Recognition of ribosomal protein eS24 by a nanobody

The surface that the nanobody covers on its target, small ribosomal subunit protein eS24 from unclassified Methanomassiliicoccales, is built from strands, connecting loops and short helical stretches. It mixes charged side chains with aromatic and aliphatic ones.

Target sequence: MKFEIESKKQNLLQKRWEVRFKVEHVGAATPKRDELRQKVAEAMNSKKELVIIDNTSTETGSGISHGYAKVYETIEGVKRSEKNYMLVRHGLAEKKAKTAGAKSAKK

Starting nanobody: QVQLVESGGGLVQAEGSLRLSCLVSGDDFDYASLGWYRQAPGKQREFVARIWLYDTINYADSVRGRFTISKDNSKKTLYLQMGSLQPEDTAVYYCRLAYYYEYWGQGTQVTVSS

This is the structural model for those sequences.
């Protein structure tokens, strides 16, 4: 797998970097979200928990994928700016399941 | 635990200069978003300057060209060189560090007399 940052732009209002990246994975499956989060975190000198993969798209038949990620200053910034489904997708919040009487603990 | 200690504030005449320092103890100085904010009496705390990833620097419009932010990773110290000071720059100046959590210093008073 070959990972490359294509561009980055600072969002001053949201206190985050908005990052576009490319992954070459010819002959292999598309990399999983957490692997991409780790690669972005390393490239941006940040932590995986501060990286949100917003989307990825793969060029058909090429083994090349493009992605868009957000890298926040703080975990509070992530939780403030991202919708719950995105937090759940990234393991930063629990999915609310219908189980008998369970209640979420609040941090 | 991260602790931030500001110093270098004081009384200065208009058109004068001051250099603020912020000594950071704890981890993550090199990669943190580091900044200066200020709060004048009766006003909201406002952004002054920030240095972040890839040494990208941002200034508030009101201080651009007069203030210079910098850091020394070996000394774990953030600086604010303030020049051409005016009475409206009078405020308590706060150091901020953000890397996962946000941390603030207690502030240092800067008073600019006319």
């Amino acid at each position: 797998m070959k990972f490359e940052i294509e561009s980055k732009k600072q969002n001053l209002l949201q206190k985050r970097w908005e990052v576009r990246f490319k992954v070459e994975h010819v002959g292999a499956a598309t990399p999983k979200r957490d692997e991409l989060r780790q690669k972005v975190a390393e490239a941006m000198n940040s932590k995986k928990e501060l990286v949100i993969i917003d989307n990825t798209s793969t060029e058909t038949g090429s083994g090349i994928s493009h992605g868009y990620a957000k890298v926040y200053e703080t975990i509070e910034g992530v939780k403030r700016s991202e919708k719950n489904y995105m937090l759940v997708r990234h393991g930063l919040a629990e999915k609310k399941a219908k189980t008998a009487g369970a209640k979420s603990a609040k941090k | 635990q991260v602790q931030l200690v500001e110093s270098g504030g004081g009384l200065v005449q208009a058109e004068g200069s001051l250099r603020l320092s912020c000594l950071v103890s704890g981890d993550d100085f090199d990669y943190a978003s580091l900044g200066w904010y200020r709060q004048a009496p009766g006003k909201q705390r406002e952004f002054v300057a920030r240095i972040w990833l890839y040494d990208t620097i941002n200034y508030a419009d009101s201080v651009r060209g007069r203030f210079t932010i910098s850091k020394d990773n070996s000394k774990k110290t953030l600086y604010l060189q303030m020049g051409s000071l005016q009475p409206e720059d009078t405020a308590v100046y706060y150091c901020r560090l953000a890397y996962y959590y946000e941390y603030w210093g207690q502030g240092t008073q800067v008073t600019v007399s006319s």

Numbering runs sequentially along each chain and follows no antibody convention. At the start, the nanobody's CDR2 lies over the target strand that carries K15, R16 and W17, while CDR3 reaches target K47, E49, L50 and I75. Target E73 sits between these patches and meets all three CDRs.

Every structure here is a prediction, and every verdict on binding is computed from such structures, not measured. Each round makes substitutions in the incumbent, the best nanobody so far, and compares the variant with it.

Round 1. S33H is predicted to impair binding. In the incumbent, this CDR1 serine rests against target E73 and hydrogen-bonds to it. Histidine can also donate a hydrogen bond, but its ring needs more room, and the variant cannot be placed on the target with confidence. Crowding near the glutamate is a plausible cause. The serine stays.

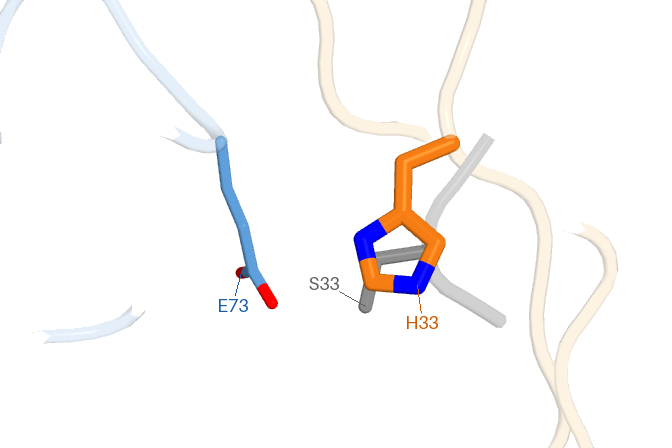
S33H beside target E73, with the old side chain gray, the new one orange and the target blue, as in all close-ups. These views use one predicted model apiece and draw its polar contacts as dashes; some don't hold up in repeat predictions, and the text doesn't count them.

Round 2. With D28T + Y54F, the modelled interaction gets stronger. Position 28 in CDR1 makes no lasting contact as either residue. In CDR2, Y54 lies against target K8 and M44 and hydrogen-bonds to the backbone of A43. Phenylalanine gives up that bond, keeps the packing and also reaches target W17. A more hydrophobic ring may suit these neighbours, though removing the charge at 28 could also contribute. Both substitutions enter the incumbent.

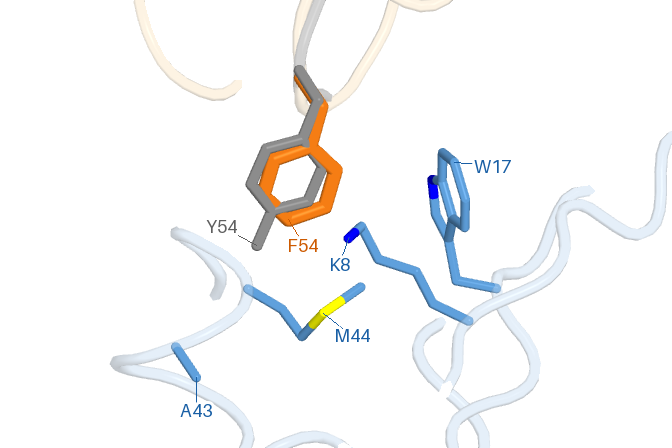
Y54F with target K8, W17, A43 and M44.

Round 3. Predicted affinity decreases with W52F. The CDR2 tryptophan spreads across target K15, R16, W17, Y72 and E73, and the phenylalanine variant has no reliable pose. With the rest of the loop as it stands, the smaller ring may cover this patch less well. The incumbent is unchanged.

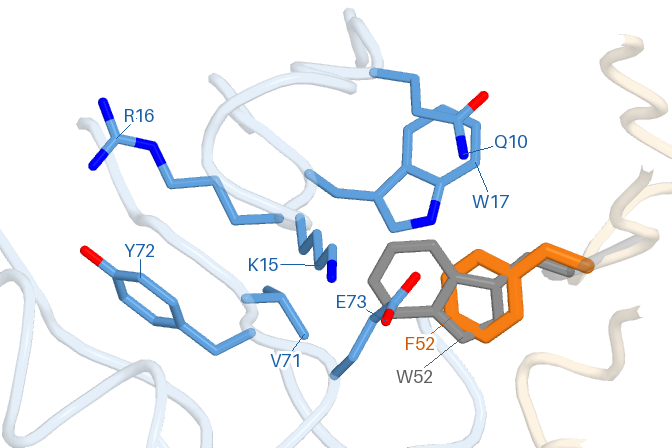
W52F among target Q10, K15, R16, W17, V71, Y72 and E73.

Round 4. S33D + Y99F is predicted to be strongly deleterious. Aspartate puts a negative charge where serine bonds to target E73, which invites repulsion. In CDR3, Y99 leans on target K47, and phenylalanine keeps its ring but lacks the hydroxyl. The model settles on no convincing complex, so the two effects cannot be separated, and neither substitution is kept.

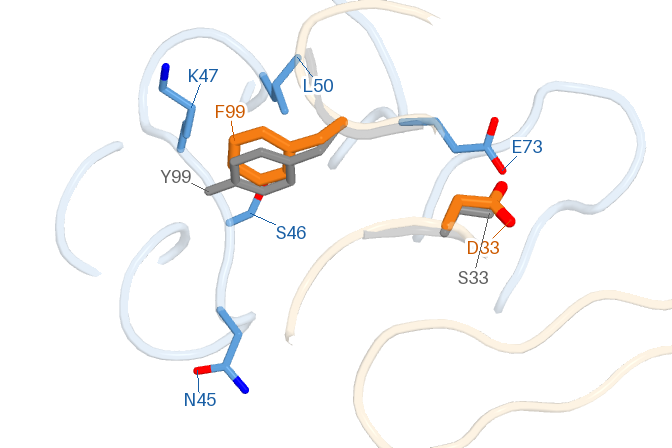
S33D + Y99F laid onto the incumbent's pose, with target N45, S46, K47, L50 and E73.

Round 5. W52F + F54G is predicted to improve binding. F52 holds the tryptophan's contacts with target K15, R16, W17 and E73, and trades Y72 for Q10. Glycine abandons the packing of F54 on target K8, W17 and M44, and the neighbouring residues find new partners. Nanobody D55 forms a salt bridge with target K8 and settles against W17, which nanobody T56 leaves, while L53 shifts from target M44 to E73. Since W52F alone fares worse in round 3, the small, flexible glycine probably lets CDR2 reseat around the smaller ring. The pair is carried forward.

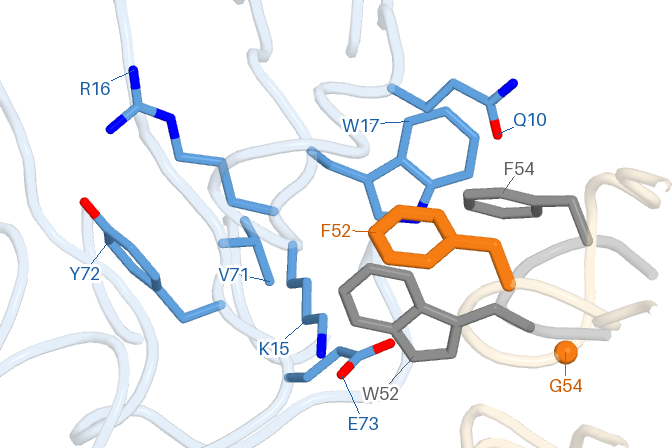
W52F + F54G with target Q10, K15, R16, W17, V71, Y72 and E73.

Round 6. Y100F makes the nanobody much less likely to bind, by the model. This CDR3 tyrosine nestles among target K47, E49, L50 and I75, and its backbone hydrogen-bonds to the backbone of target E73 and I75. Only a hydroxyl is removed, yet the pose becomes uncertain. That group may suit the charged edge of the patch, but it has no identified hydrogen bond, and the contacts do not explain so large an effect. Tyrosine is retained.

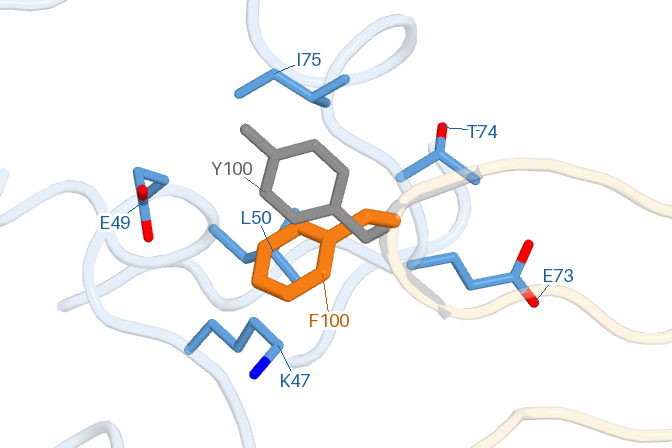
Y100F laid onto the incumbent's pose, with target K47, E49, L50, E73, T74 and I75.

Round 7. Under L53F + Y100F, predicted affinity decreases sharply. L53 in CDR2 touches target E73, so phenylalanine would bring a bulkier, rigid group toward the glutamate. No dependable pose emerges. Y100F does similar damage alone, which leaves the effect of L53F unknown. Both are discarded.

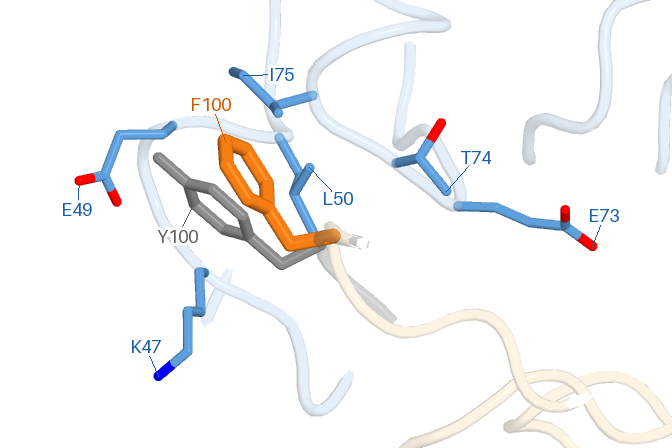
Y100F laid onto the incumbent's pose, beside target K47, E49, L50, E73, T74 and I75.

Round 8. The modelled interaction gets much weaker with Y31A + F52W. In CDR1, Y31 rests on target N45, which alanine only grazes. Tryptophan at 52 regains target Y72 but loses K15, and CDR2 drifts toward its earlier arrangement: L53 returns from target E73 to M44, and T56 leaves target Q10 to displace D55 from W17. Nanobody R50 gains a salt bridge with target E73, evidently too little to compensate. Either substitution could be responsible, and the incumbent stands.

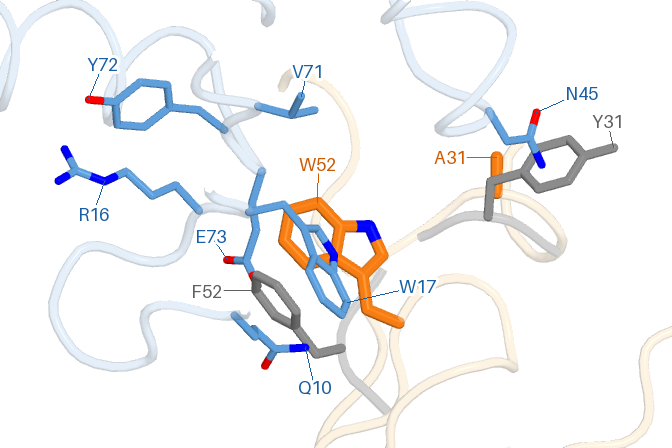
Y31A + F52W with target Q10, R16, W17, N45, V71, Y72 and E73.

Round 9. R50N is predicted to be strongly beneficial. This CDR2 arginine pairs with target E73 in the starting design, but in the incumbent it only lies against target L12. Asparagine hardly reaches that leucine, so new contacts at this position do not account for the gain. Removing a long, unpaired positive side chain from a hydrophobic neighbour, near the basic K15 and R16 of the target, may relieve an unfavorable placement. N50 joins the incumbent.

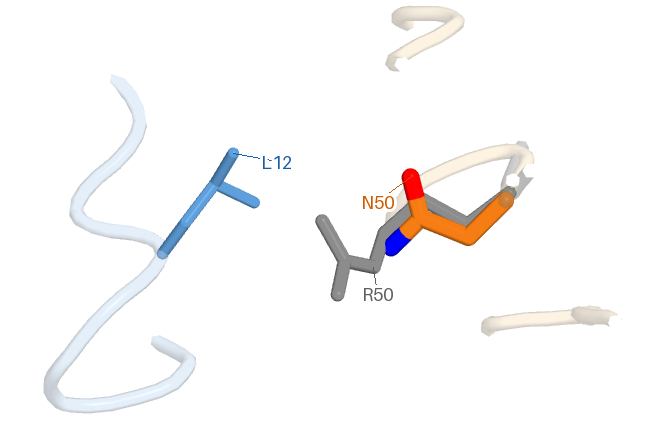
R50N next to target L12.

Round 10. Y100I + Y101H is predicted to impair binding. Isoleucine preserves the backbone hydrogen bonds to target E73 and I75 and still touches K47, but loses the tyrosine's packing on E49, L50 and I75. Next along CDR3, histidine exchanges the packing of Y101 on target I75 for a hydrogen bond to E76. An exposed polar bond probably repays little of the lost burial, although the cost cannot be assigned to either substitution. Both tyrosines remain.

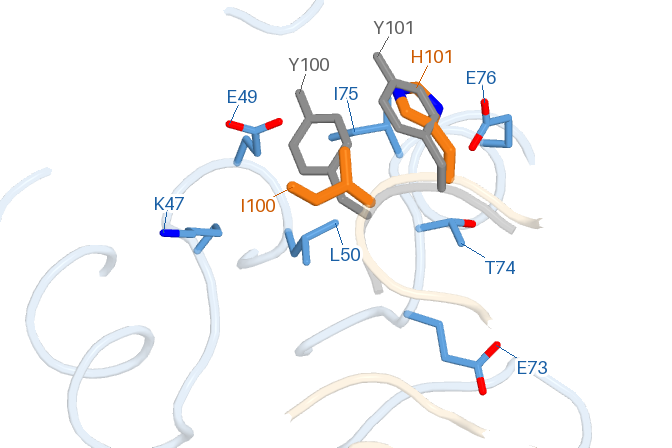
Y100I + Y101H with target K47, E49, L50, E73, T74, I75 and E76.

Round 11. Y31A + F52W, now alongside N50, causes a large decrease in predicted affinity. Alanine again all but loses target N45. The incumbent's F52 now also reaches target L12, a contact that tryptophan gives up while adding Y72. Nanobody D55 loses both its salt bridge to target K8 and its hold on W17, and L53 and T56 return to target M44 and W17, respectively. The larger ring seems to unsettle CDR2 whichever of the two residues occupies position 50. The pair is dropped.

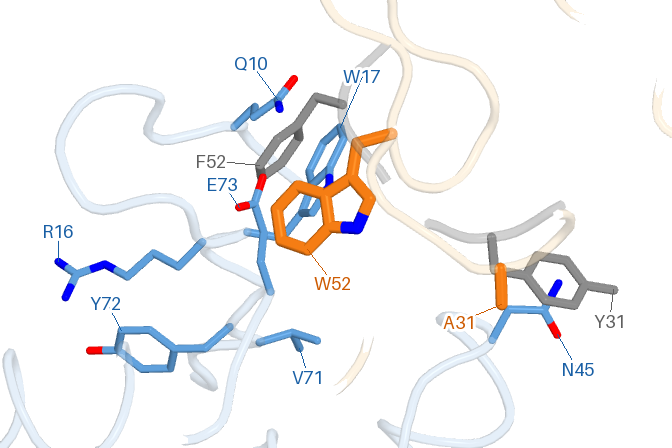
Y31A + F52W, with target Q10, R16, W17, N45, V71, Y72 and E73 drawn.

Round 12. With D55N + R96H, the nanobody is less likely to bind, by the model. Asparagine at 55 still packs on target W17 but has no charge to pair with K8. In CDR3, R96 forms a salt bridge with target E73 while lying close to the like charge of K15. The shorter, mostly neutral histidine makes no stable contact. Losing the salt bridges apparently outweighs any relief from repulsion, though their separate shares are unknown. D55 and R96 stay.

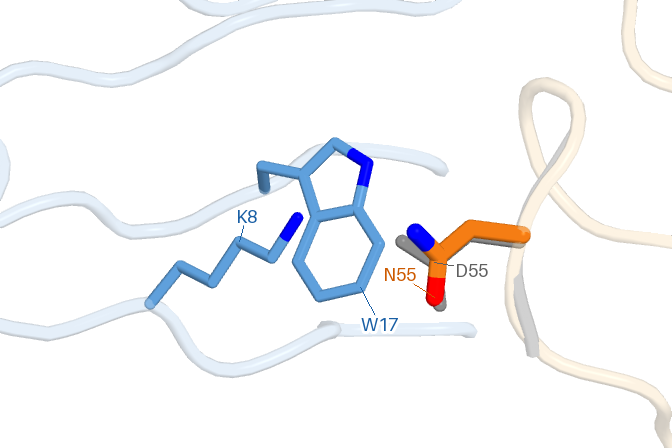
D55N with target K8 and W17.

Round 13. S33V + Y100Q is predicted to impair binding severely. Valine is branched and cannot replace the serine's hydrogen bond to target E73. Glutamine is polar but offers no ring to lay against target L50 and I75. The variant's placement is unreliable, so both explanations are inferences from the incumbent's contacts. Neither substitution is adopted.

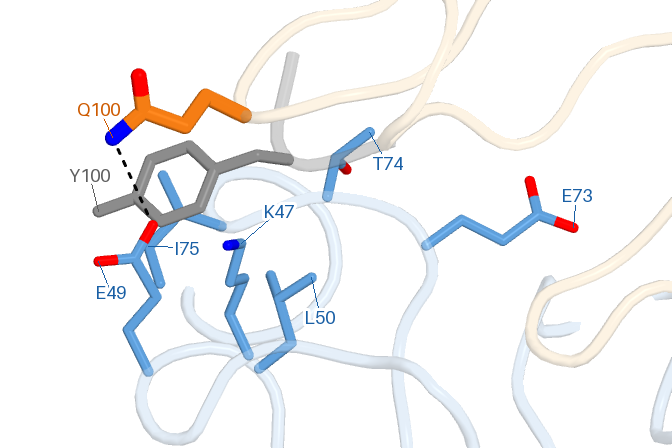
Y100Q with target K47, E49, L50, E73, T74 and I75.

Round 14. For S33Y + F52M, the modelled interaction is far weaker. Tyrosine has a hydroxyl, but carries it well beyond where serine meets target E73. Methionine replaces the flat ring of F52, bedded among target Q10, L12, K15, R16, W17 and E73, with a flexible chain. Without a trustworthy pose, crowding at 33 and poorer packing at 52 both remain possible. The incumbent is kept.

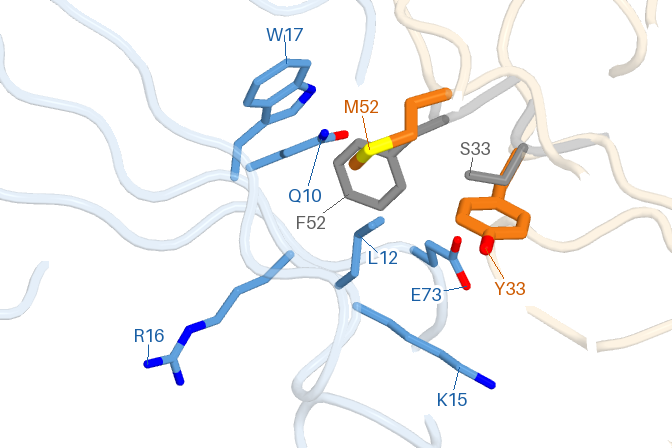
S33Y + F52M laid onto the incumbent's pose, with target Q10, L12, K15, R16, W17 and E73.

Round 15. Predicted affinity drops steeply with Y31S + D55T. Serine at 31, like alanine, scarcely reaches target N45. Threonine at 55 loses the salt bridge to target K8 and only brushes W17. Contacts thin out in both CDR1 and CDR2, and either loss could dominate. The variant is set aside.

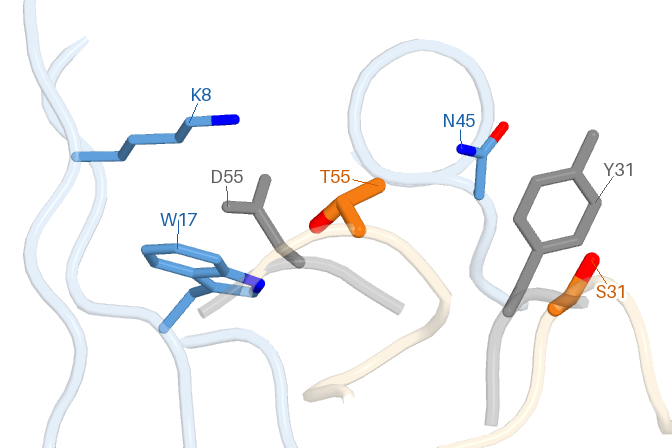
Y31S + D55T with target K8, W17 and N45.

Round 16. D55Y is predicted to be deleterious. Tyrosine maintains packing on target W17 and adds a hydrogen bond to N45, but forfeits the salt bridge with K8. That salt bridge is also missing with asparagine and threonine, and this single substitution gives the clearest sign that the negative charge matters. Aspartate is retained.

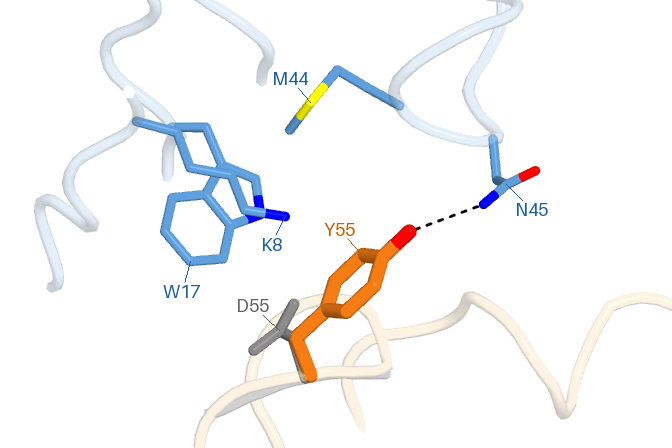
D55Y with target K8, W17, M44 and N45.

Round 17. F52W is predicted to impair binding greatly. Tryptophan picks up target V71 but lets go of L12 and K15. Nanobody L53 leaves target E73, T56 again takes the place of D55 on W17, and R96 presses against the similarly charged target K15. The larger ring appears to fit poorly in the loop that contains G54. It may thus account for much of the loss in rounds 8 and 11, leaving the cost of Y31A unresolved. F52 stays.

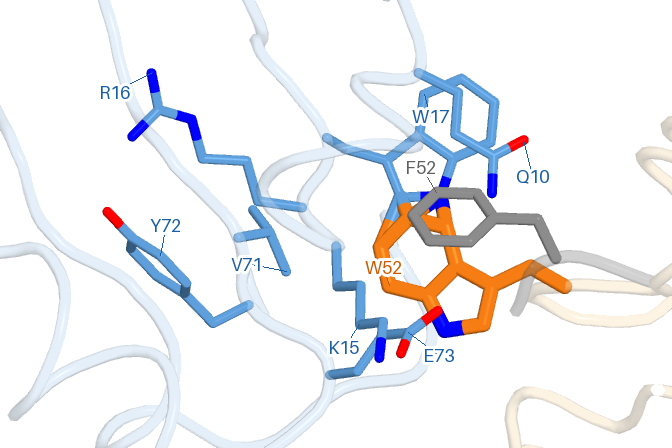
F52W among target Q10, K15, R16, W17, V71, Y72 and E73.

The best design overall comes from round 9 and differs from the start by D28T + R50N + W52F + Y54G. Its interface is modelled with confidence, and its predicted binding is far stronger than that of the starting nanobody.

Final nanobody: QVQLVESGGGLVQAEGSLRLSCLVSGDTFDYASLGWYRQAPGKQREFVANIFLGDTINYADSVRGRFTISKDNSKKTLYLQMGSLQPEDTAVYYCRLAYYYEYWGQGTQVTVSS

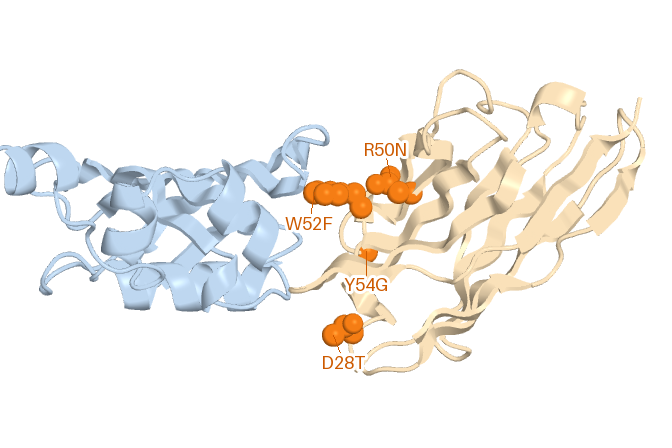
The whole final complex, with the target pale blue, the nanobody pale orange and the side chains that differ from the start as orange spheres.

Around target E73, the predictions favor a small hydrogen-bond donor at nanobody position 33 and an arginine at 96 to pair with the charge. Every larger, branched or acidic replacement for S33 fares worse, although only histidine is tried alone. Over the target's K15 to W17 strand, they favor phenylalanine at 52 together with glycine at 54, and aspartate at 55 to meet target K8. In this arrangement T56 and N58 hydrogen-bond to target Q10, and position 50, beside target L12, does better with short, neutral asparagine than with arginine.

On the patch formed by target K47, E49, L50 and I75, the predictions favor tyrosine at 100, for which even phenylalanine is a poor stand-in. Tyrosines at 31, 99 and 101 add contacts with target N45, K47 and I75, though none is tested in isolation. The changes to avoid, by the model, are crowding target E73, giving up the salt bridges at 55 and 96, replacing Y100, and choosing the ring at 52 without regard to position 54: tryptophan is preferred when 54 is phenylalanine, and phenylalanine when it is glycine.